# Mutations at the interface between a minibinder and a universal stress protein

The starting design is an 86-residue minibinder that lays its first helix and first strand against a universal stress protein from Anthocerotibacteraceae. All structures and binding outcomes described here are computed, not measured.

Target sequence: MFRKLLVPMDFSAAALEACRIATELAQSGGATLWLLKIIEPSQETLNLEPMMALGAQQMFHDLDEQLLDANHTRLDALAQTLRDQGIPVETTVARGHPQDLVCRLAEDQGVDLIVMGSRGLGAFKQLFLGSVSNYVLQHASCPVLITRAPGSEPLN

Starting design: MYSLKEALEEFLEFVKKLNIKHLYIEIGSNGEINGNLYLKPEEKDKVEEVKKKVKEIKKKLGKKAEVSTYYNEETGLIEIKIKVKK

In silico complex, binder last:
Amino acid sequence: MFRKLLVPMDFSAAALEACRIATELAQSGGATLWLLKIIEPSQETLNLEPMMALGAQQMFHDLDEQLLDANHTRLDALAQTLRDQGIPVETTVARGHPQDLVCRLAEDQGVDLIVMGSRGLGAFKQLFLGSVSNYVLQHASCPVLITRAPGSEPLN
Amino acid sequence: MYSLKEALEEFLEFVKKLNIKHLYIEIGSNGEINGNLYLKPEEKDKVEEVKKKVKEIKKKLGKKAEVSTYYNEETGLIEIKIKVKK
Repeated sequence: MFRKLLVPMDFSAAALEACRIATELAQSGGATLWLLKIIEPSQETLNLEPMMALGAQQMFHDLDEQLLDANHTRLDALAQTLRDQGIPVETTVARGHPQDLVCRLAEDQGVDLIVMGSRGLGAFKQLFLGSVSNYVLQHASCPVLITRAPGSEPLN
Repeated sequence: MYSLKEALEEFLEFVKKLNIKHLYIEIGSNGEINGNLYLKPEEKDKVEEVKKKVKEIKKKLGKKAEVSTYYNEETGLIEIKIKVKK
């Protein structure tokens, strides 16, 4: 019986389908869902180091806090919908690289099943079975269920 | 009545009991299921247990399911591929 299911959430159709399936599994077994929103380093953030050195730091800090708040609000709204269905739900918004965070948090928190979309953590279409999903499959401490949104291309 | 949801739950519990940690299950929008389990060569004895469990679930589900096994030379892993049609 599963007790804790981790659902990486980027609000894509694939991630929402993963959440729906995880909800059905949780209802059957009384498991807790853990919704995880990962904020990746952006290429714009990496390219902004010269601007940070030029003293724009406070502006980017304020924008960054707004991004975190927005992600918390959106994630909490989804969680509340699931809680209204009787599902215990926990939420986390974290910064980092998806493949490292998903694997590490799953191990640290005793996650029994990772349920994620095939295109979940960002738009890595050329890496669809590749970097994030494949890395998680090879390094995860628990089983991984990967889901597809309607109309998605099949995996090879 | 035995549903695809019940089949998925039964299979995932079975995988957990066997301590199979490397699996991929794709659920298509049309209800088709494609599964891959990845086993180390020393876990070869689990292959027959998985095939037997899939056969049980296939019977309860009343649907066509295909199971194949092959060794992936690039990864050094045994792959069990399962396809369930709507």

On the binder's helix, Lys5 and Glu9 hydrogen-bond to target Ser28, Leu12 rests against target Phe2 and Leu113, and Lys16 forms a salt bridge with target Asp112. On its strand, Leu23 covers target Pro143, Ile25 pairs backbones with target Ile146, and Glu26 forms a salt bridge with target Arg148. Each design is made from the template, the best design so far, and all mutations are in the binder.

## Ile57Val + Lys63Trp

With Ile57Val + Lys63Trp, the design is predicted to outperform the starting binder, and it becomes the template. Position 57, in the second helix, has no lasting target contact before or after. In a loop, Trp63 lies against target Glu153, where lysine made no steady contact, and binder Ile25 gains a backbone hydrogen bond to target Val144. The broad indole may add useful packing, but neither mutation is tested alone.

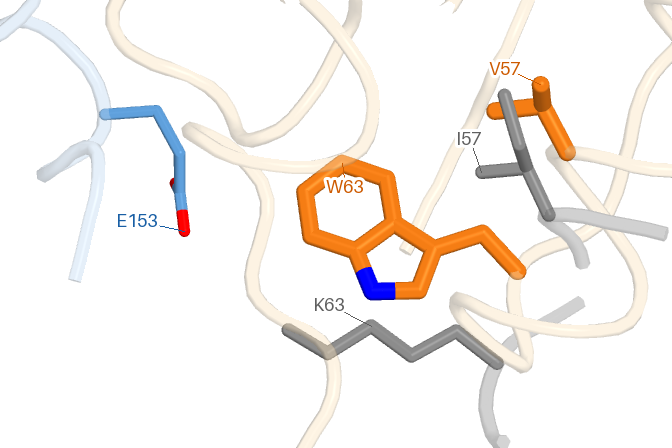
Lys63Trp and Ile57Val with target Glu153; old side chains are gray, new ones orange and target residues blue. Only one of the repeated predictions is pictured each time, with dashes for its possible hydrogen bonds; the description keeps to bonds found in a majority of the models.

## Glu9Asp

Predicted binding deteriorates after Glu9Asp, so the template stands. This helix residue keeps its hydrogen bond to target Ser28 but no longer touches target Leu25. Aspartate, one methylene shorter, apparently lacks the reach to do both.

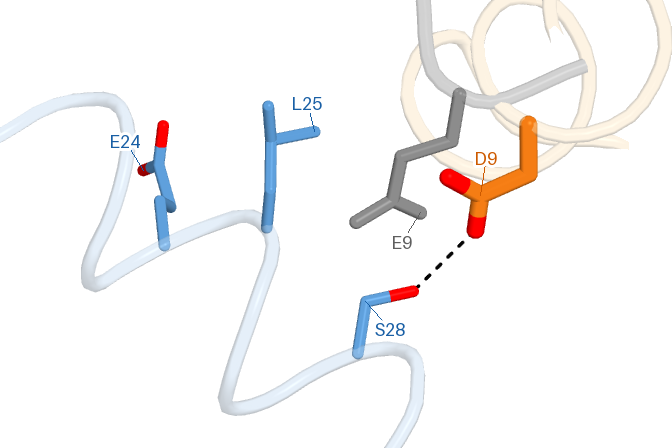
Glu9Asp with target Glu24, Leu25 and Ser28.

## Lys5Val + Val15Arg

The computed verdict on Lys5Val + Val15Arg is reduced binding, and both helix mutations are dropped. Val5 still touches target Glu24 but loses lysine's hydrogen bonds, while Arg15 presses on target Pro143, which valine only grazed. The binder shifts, losing its salt bridge to target Asp112. Either lost polar contacts or added bulk could be responsible.

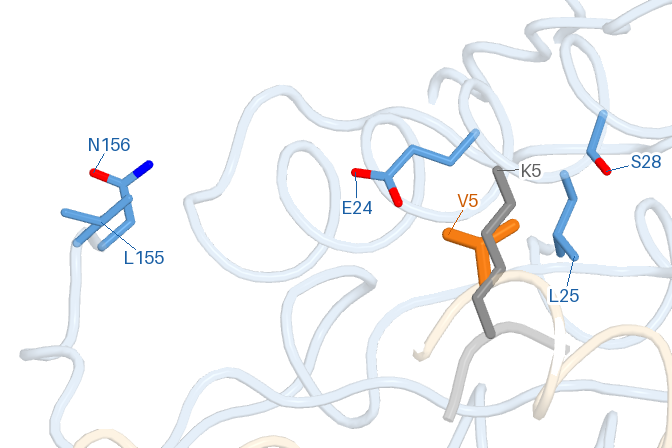
Lys5Val with target Glu24, Ser28 and Leu155.

## Ile27Leu

When modelled, Ile27Leu helps binding and joins the template. This strand residue keeps its contact with target Leu145 and its backbone bond to Ile146, loses the one to Arg148, and newly reaches target Ile21. Branching farther from the backbone may fit this hydrophobic patch better.

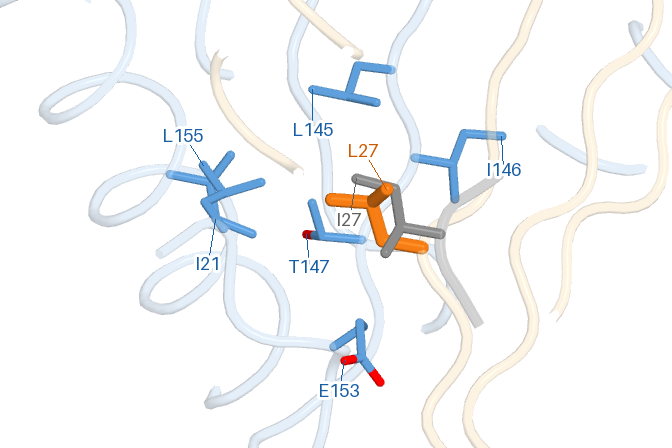
Ile27Leu with target Ile21, Leu145 and Ile146.

## Leu23Met + Trp63His

If Leu23Met + Trp63His is introduced, the template is expected to remain the better binder. Met23 preserves leucine's contacts with target Pro143 and Val144, whereas the smaller His63 lets go of target Glu153. Binder Leu4 also parts from the target's C-terminal tail. The contacts point toward position 63, without isolating it.

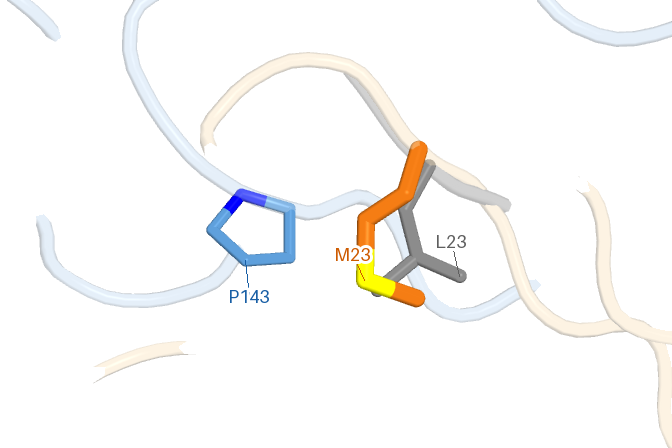
Leu23Met with target Pro143.

## Leu4Pro + Ile25Tyr

Predicted binding deteriorates sharply after Leu4Pro + Ile25Tyr, and no reliable bound structure emerges. In the retained template, Leu4 on the helix holds target Leu155, while Ile25 rests on target Leu145 and pairs backbones with Val144 and Ile146. Proline removes a backbone hydrogen-bond donor and tyrosine may crowd the paired strands; either could be disruptive.

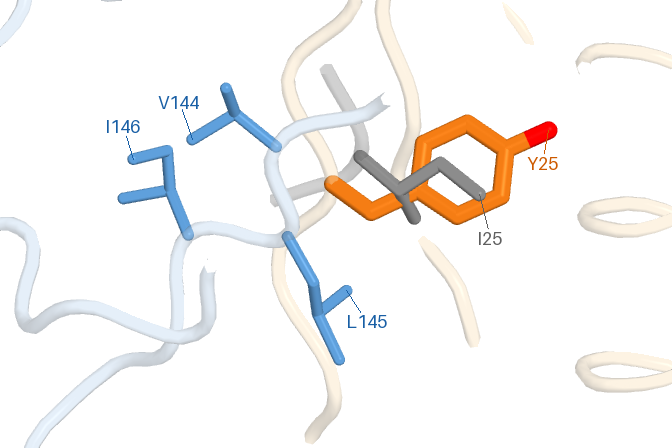
Ile25Tyr with target Val144, Leu145 and Ile146.

## Glu26Tyr

The prediction for Glu26Tyr is reduced binding, so it is set aside. In the template's strand, Glu26 touches target Ile146; tyrosine keeps that contact and adds packing and a hydrogen bond with target Arg148. These local gains do not explain the outcome, although binder Gly28 loses a backbone bond to target Glu153.

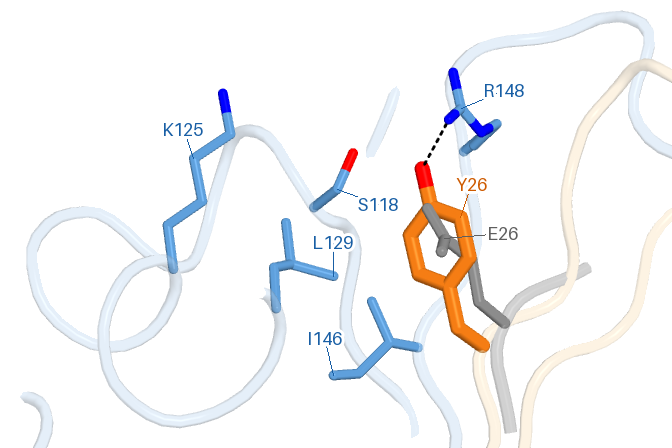
Glu26Tyr with target Ile146 and Arg148.

## Ser3Tyr + Glu74Ser

On evaluation, Ser3Tyr + Glu74Ser hurts predicted binding and is not kept. Both positions lie in loops. Ser3 brushes target Leu155 and Asn156, whereas Tyr3 has no steady partner, nor does either residue at 74. Neighboring binder Leu4 loses the target's tail, suggesting an indirect effect.

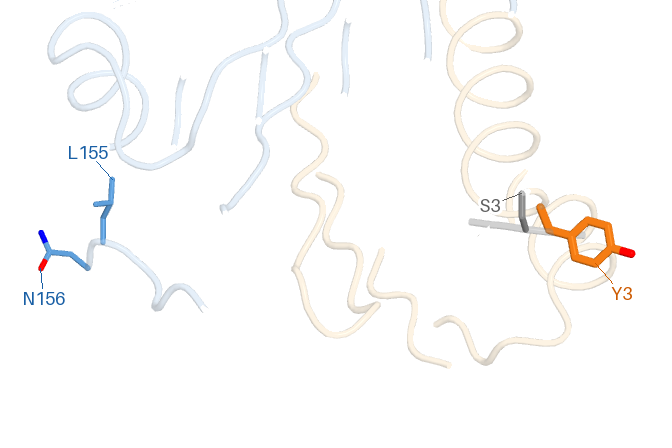
Ser3Tyr with target Leu155 and Asn156.

## Leu4Glu + Leu27Gln

If Leu4Glu + Leu27Gln goes ahead, the template remains by far the better predicted binder. The design cannot be placed reliably on the target. Glu4 would bring a like charge near target Glu153, and Gln27 a polar amide against target Ile21 and Leu145. Both are plausible penalties at sites that leucine had filled.

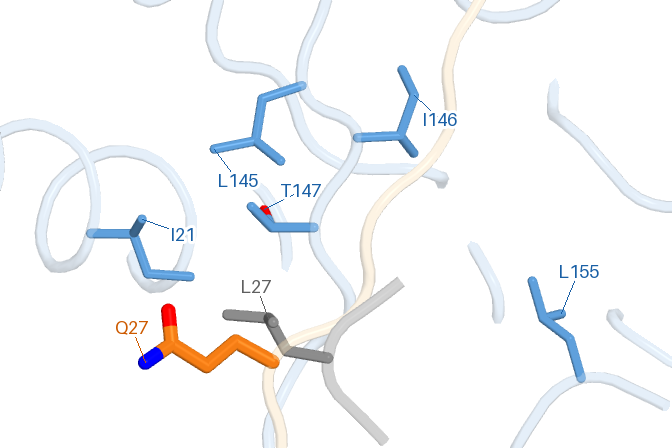
Leu27Gln with target Ile21, Leu145 and Ile146.

## Lys5Ile

Modelled binding remains comparable after Lys5Ile, and the template keeps lysine. Isoleucine gives up hydrogen bonds to target Glu24 and Leu155 but settles against target Ile21 and Glu24. New nonpolar packing may offset the lost polar contacts at this helix position.

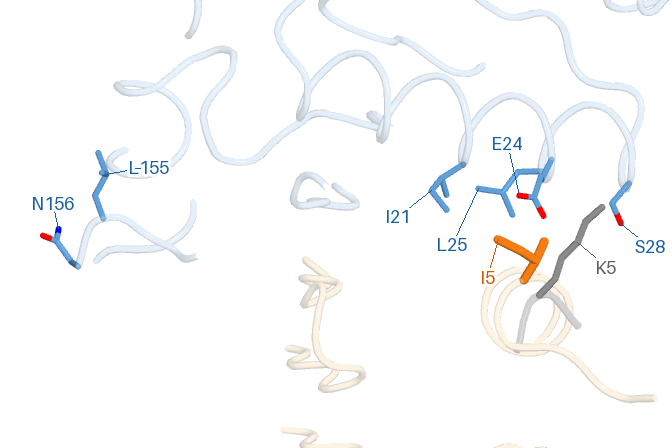
Lys5Ile with target Ile21, Glu24 and Leu155.

## His22Ile + Leu23Tyr

The computed verdict on His22Ile + Leu23Tyr is greatly reduced binding, and the pair is discarded. Loop residue Ile22 still touches target Leu137 but cannot replace histidine's hydrogen bond to its backbone. Tyr23 stays on target Pro143 yet loses the backbone bond to Val144, perhaps because its ring pushes the strands apart.

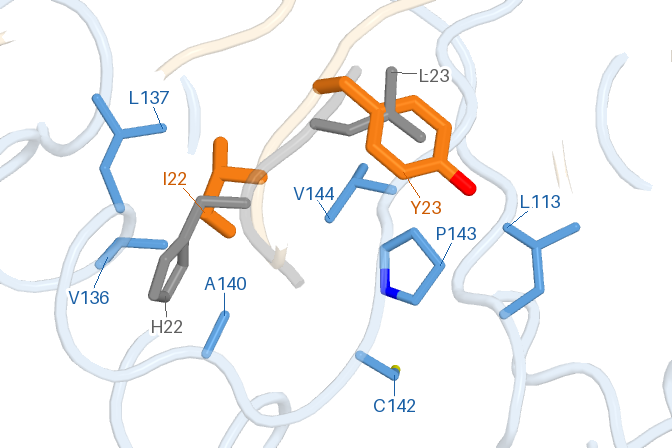
His22Ile and Leu23Tyr with target Leu137, Pro143 and Val144.

## Leu27Met + Lys86His

In the calculation, Leu27Met + Lys86His hurts binding, leaving the template unchanged. Met27 reproduces leucine's contacts with target Ile21, Leu145 and Ile146, while terminal His86 loses lysine's salt bridge to target Glu153. The cost could lie in that lost charge pair or in methionine's flexibility.

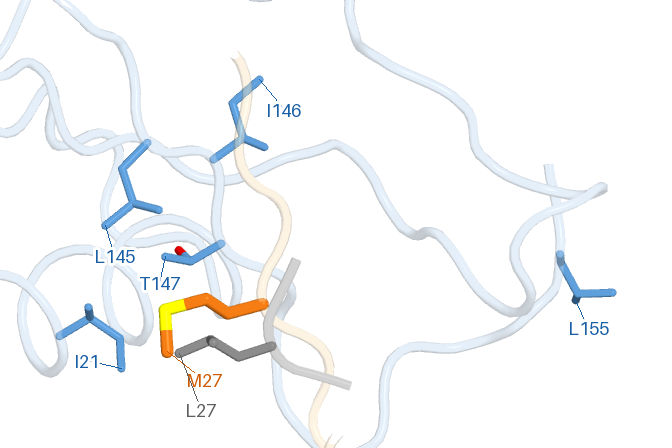
Leu27Met with target Ile21, Leu145 and Ile146.

## Tyr24Asn + Ser29Asp

With Tyr24Asn + Ser29Asp, the design is expected to fall far short of the template, which stays. On the strand, Asn24 trades tyrosine's contacts with target Val144 and Ile146 for Leu137, and Asp29 leans on target Gly151, which serine only skimmed. A small amide probably covers this hydrophobic surface poorly, though the added charge may contribute.

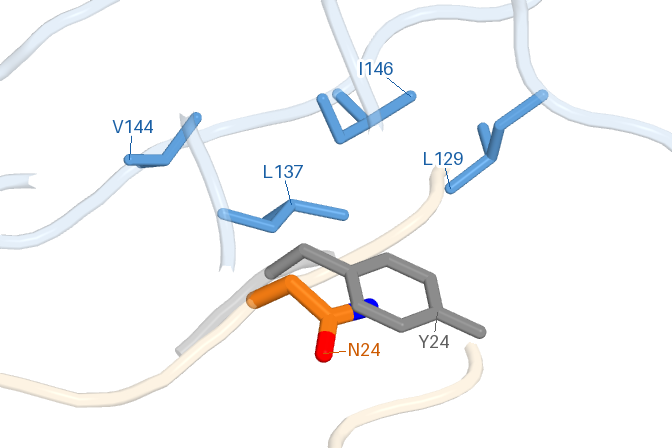
Tyr24Asn with target Leu137, Val144 and Ile146.

## Lys21Leu + His22Trp

Predicted binding deteriorates markedly after Lys21Leu + His22Trp, and neither loop mutation is retained. Leu21 touches target Ser141 as lysine did. Trp22 spreads over target Leu137 and Ala140 but forfeits the hydrogen bond to the Leu137 backbone. As with isoleucine here, packing may be a poor substitute for that bond.

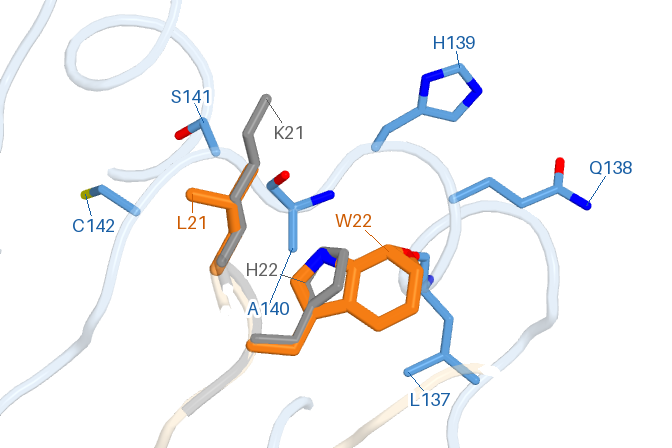
His22Trp and Lys21Leu with target Leu137, Ala140 and Ser141.

## Leu23Pro

The prediction for Leu23Pro is much weaker binding, with no dependable bound arrangement, so leucine stays. Leu23 covers target Pro143 and pairs backbones with Val144. Proline lacks an amide hydrogen and constrains the backbone, probably disrupting the start of the binder's strand.

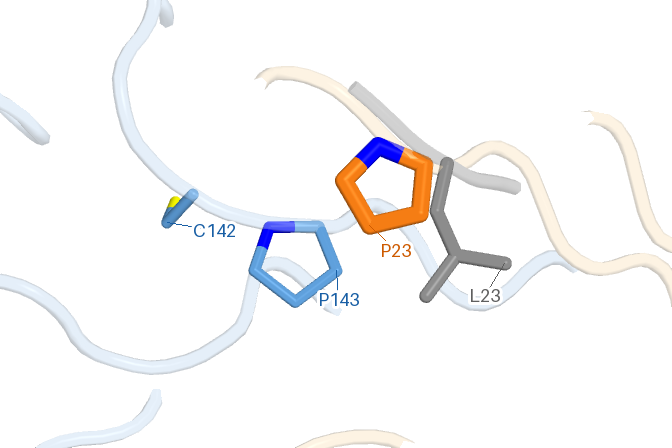
Leu23Pro with target Cys142 and Pro143.

## His22Arg + Glu26Lys

When modelled, His22Arg + Glu26Lys helps binding, and both mutations enter the template. Arg22 stops packing against target Leu137 but keeps the hydrogen bond to its backbone. Lys26 retains contact with target Ile146 and adds a hydrogen bond to the backbone of Phe128. Between them, binder Tyr24 leaves target Ile146 for Leu127, Val132 and Val136. Long hydrogen-bond donors may suit the target's available carbonyls, although the two contributions are not separated.

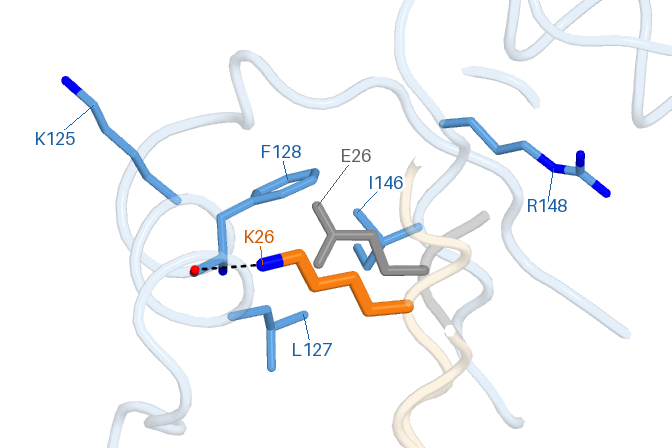
Glu26Lys with target Leu127, Phe128, Ile146 and Arg148.

## Lys26Glu + Lys44Glu

If Lys26Glu + Lys44Glu is applied, the template is predicted to remain the better binder. Glu26 forms a salt bridge with target Arg148 but loses the bond to Phe128, and binder Tyr24 withdraws from target Leu127 and Val136. Position 44, in the second helix, has no steady target contact in either form. This suggests that lysine suits position 26 better, although an indirect effect of Lys44Glu is not excluded.

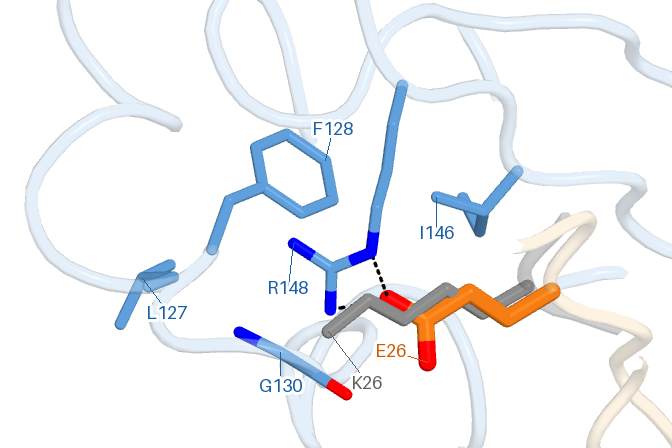
Lys26Glu with target Leu127, Phe128 and Arg148.

## The final design and what the target favors

The best design overall carries His22Arg + Glu26Lys + Ile27Leu + Ile57Val + Lys63Trp. It is predicted to bind far better than the starting design, with a confidently modelled interface.

Final sequence: MYSLKEALEEFLEFVKKLNIKRLYIKLGSNGEINGNLYLKPEEKDKVEEVKKKVKEVKKKLGWKAEVSTYYNEETGLIEIKIKVKK

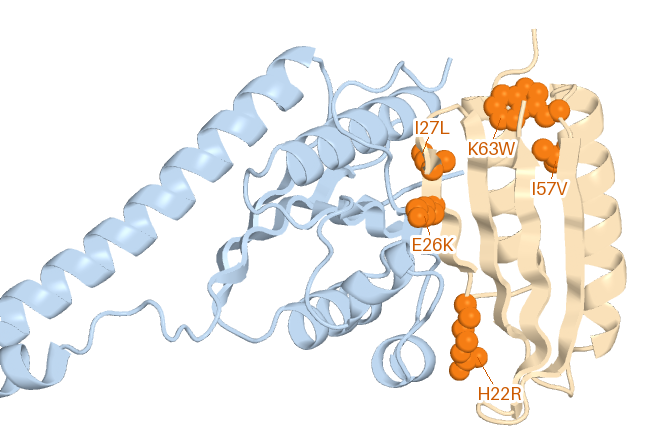
The final complex, with the target pale blue, the binder pale orange and side chains that differ from the start as orange spheres.

The predictions favor a binder strand, residues 23 to 27, whose backbone pairs with target Val144, Ile146 and Arg148. Its side chains need both hydrophobicity and fit: Leu23 over target Pro143, Ile25 and Leu27 against target Leu145, and aromatic Tyr24 among target Leu127, Val132 and Val136. Binder positions 22 and 26 fare best with long, positively charged donors that reach the target backbone at Leu137 and Phe128.

On the binder's helix, the favored arrangement keeps Leu4 against target Leu155, Leu12 against target Phe2 and Leu113, Lys16 paired with target Asp112, and the full length of Glu9 at target Ser28. Position 5 accepts lysine or isoleucine. The predictions disfavor proline in the pairing strand, aspartate at 9 and tyrosine at 26. Less directly, because these mutations come in pairs, they also argue against tyrosine at 23 or 25, polar amides at 24 or 27, and side chains at 22 that give up the hydrogen bond to the target backbone.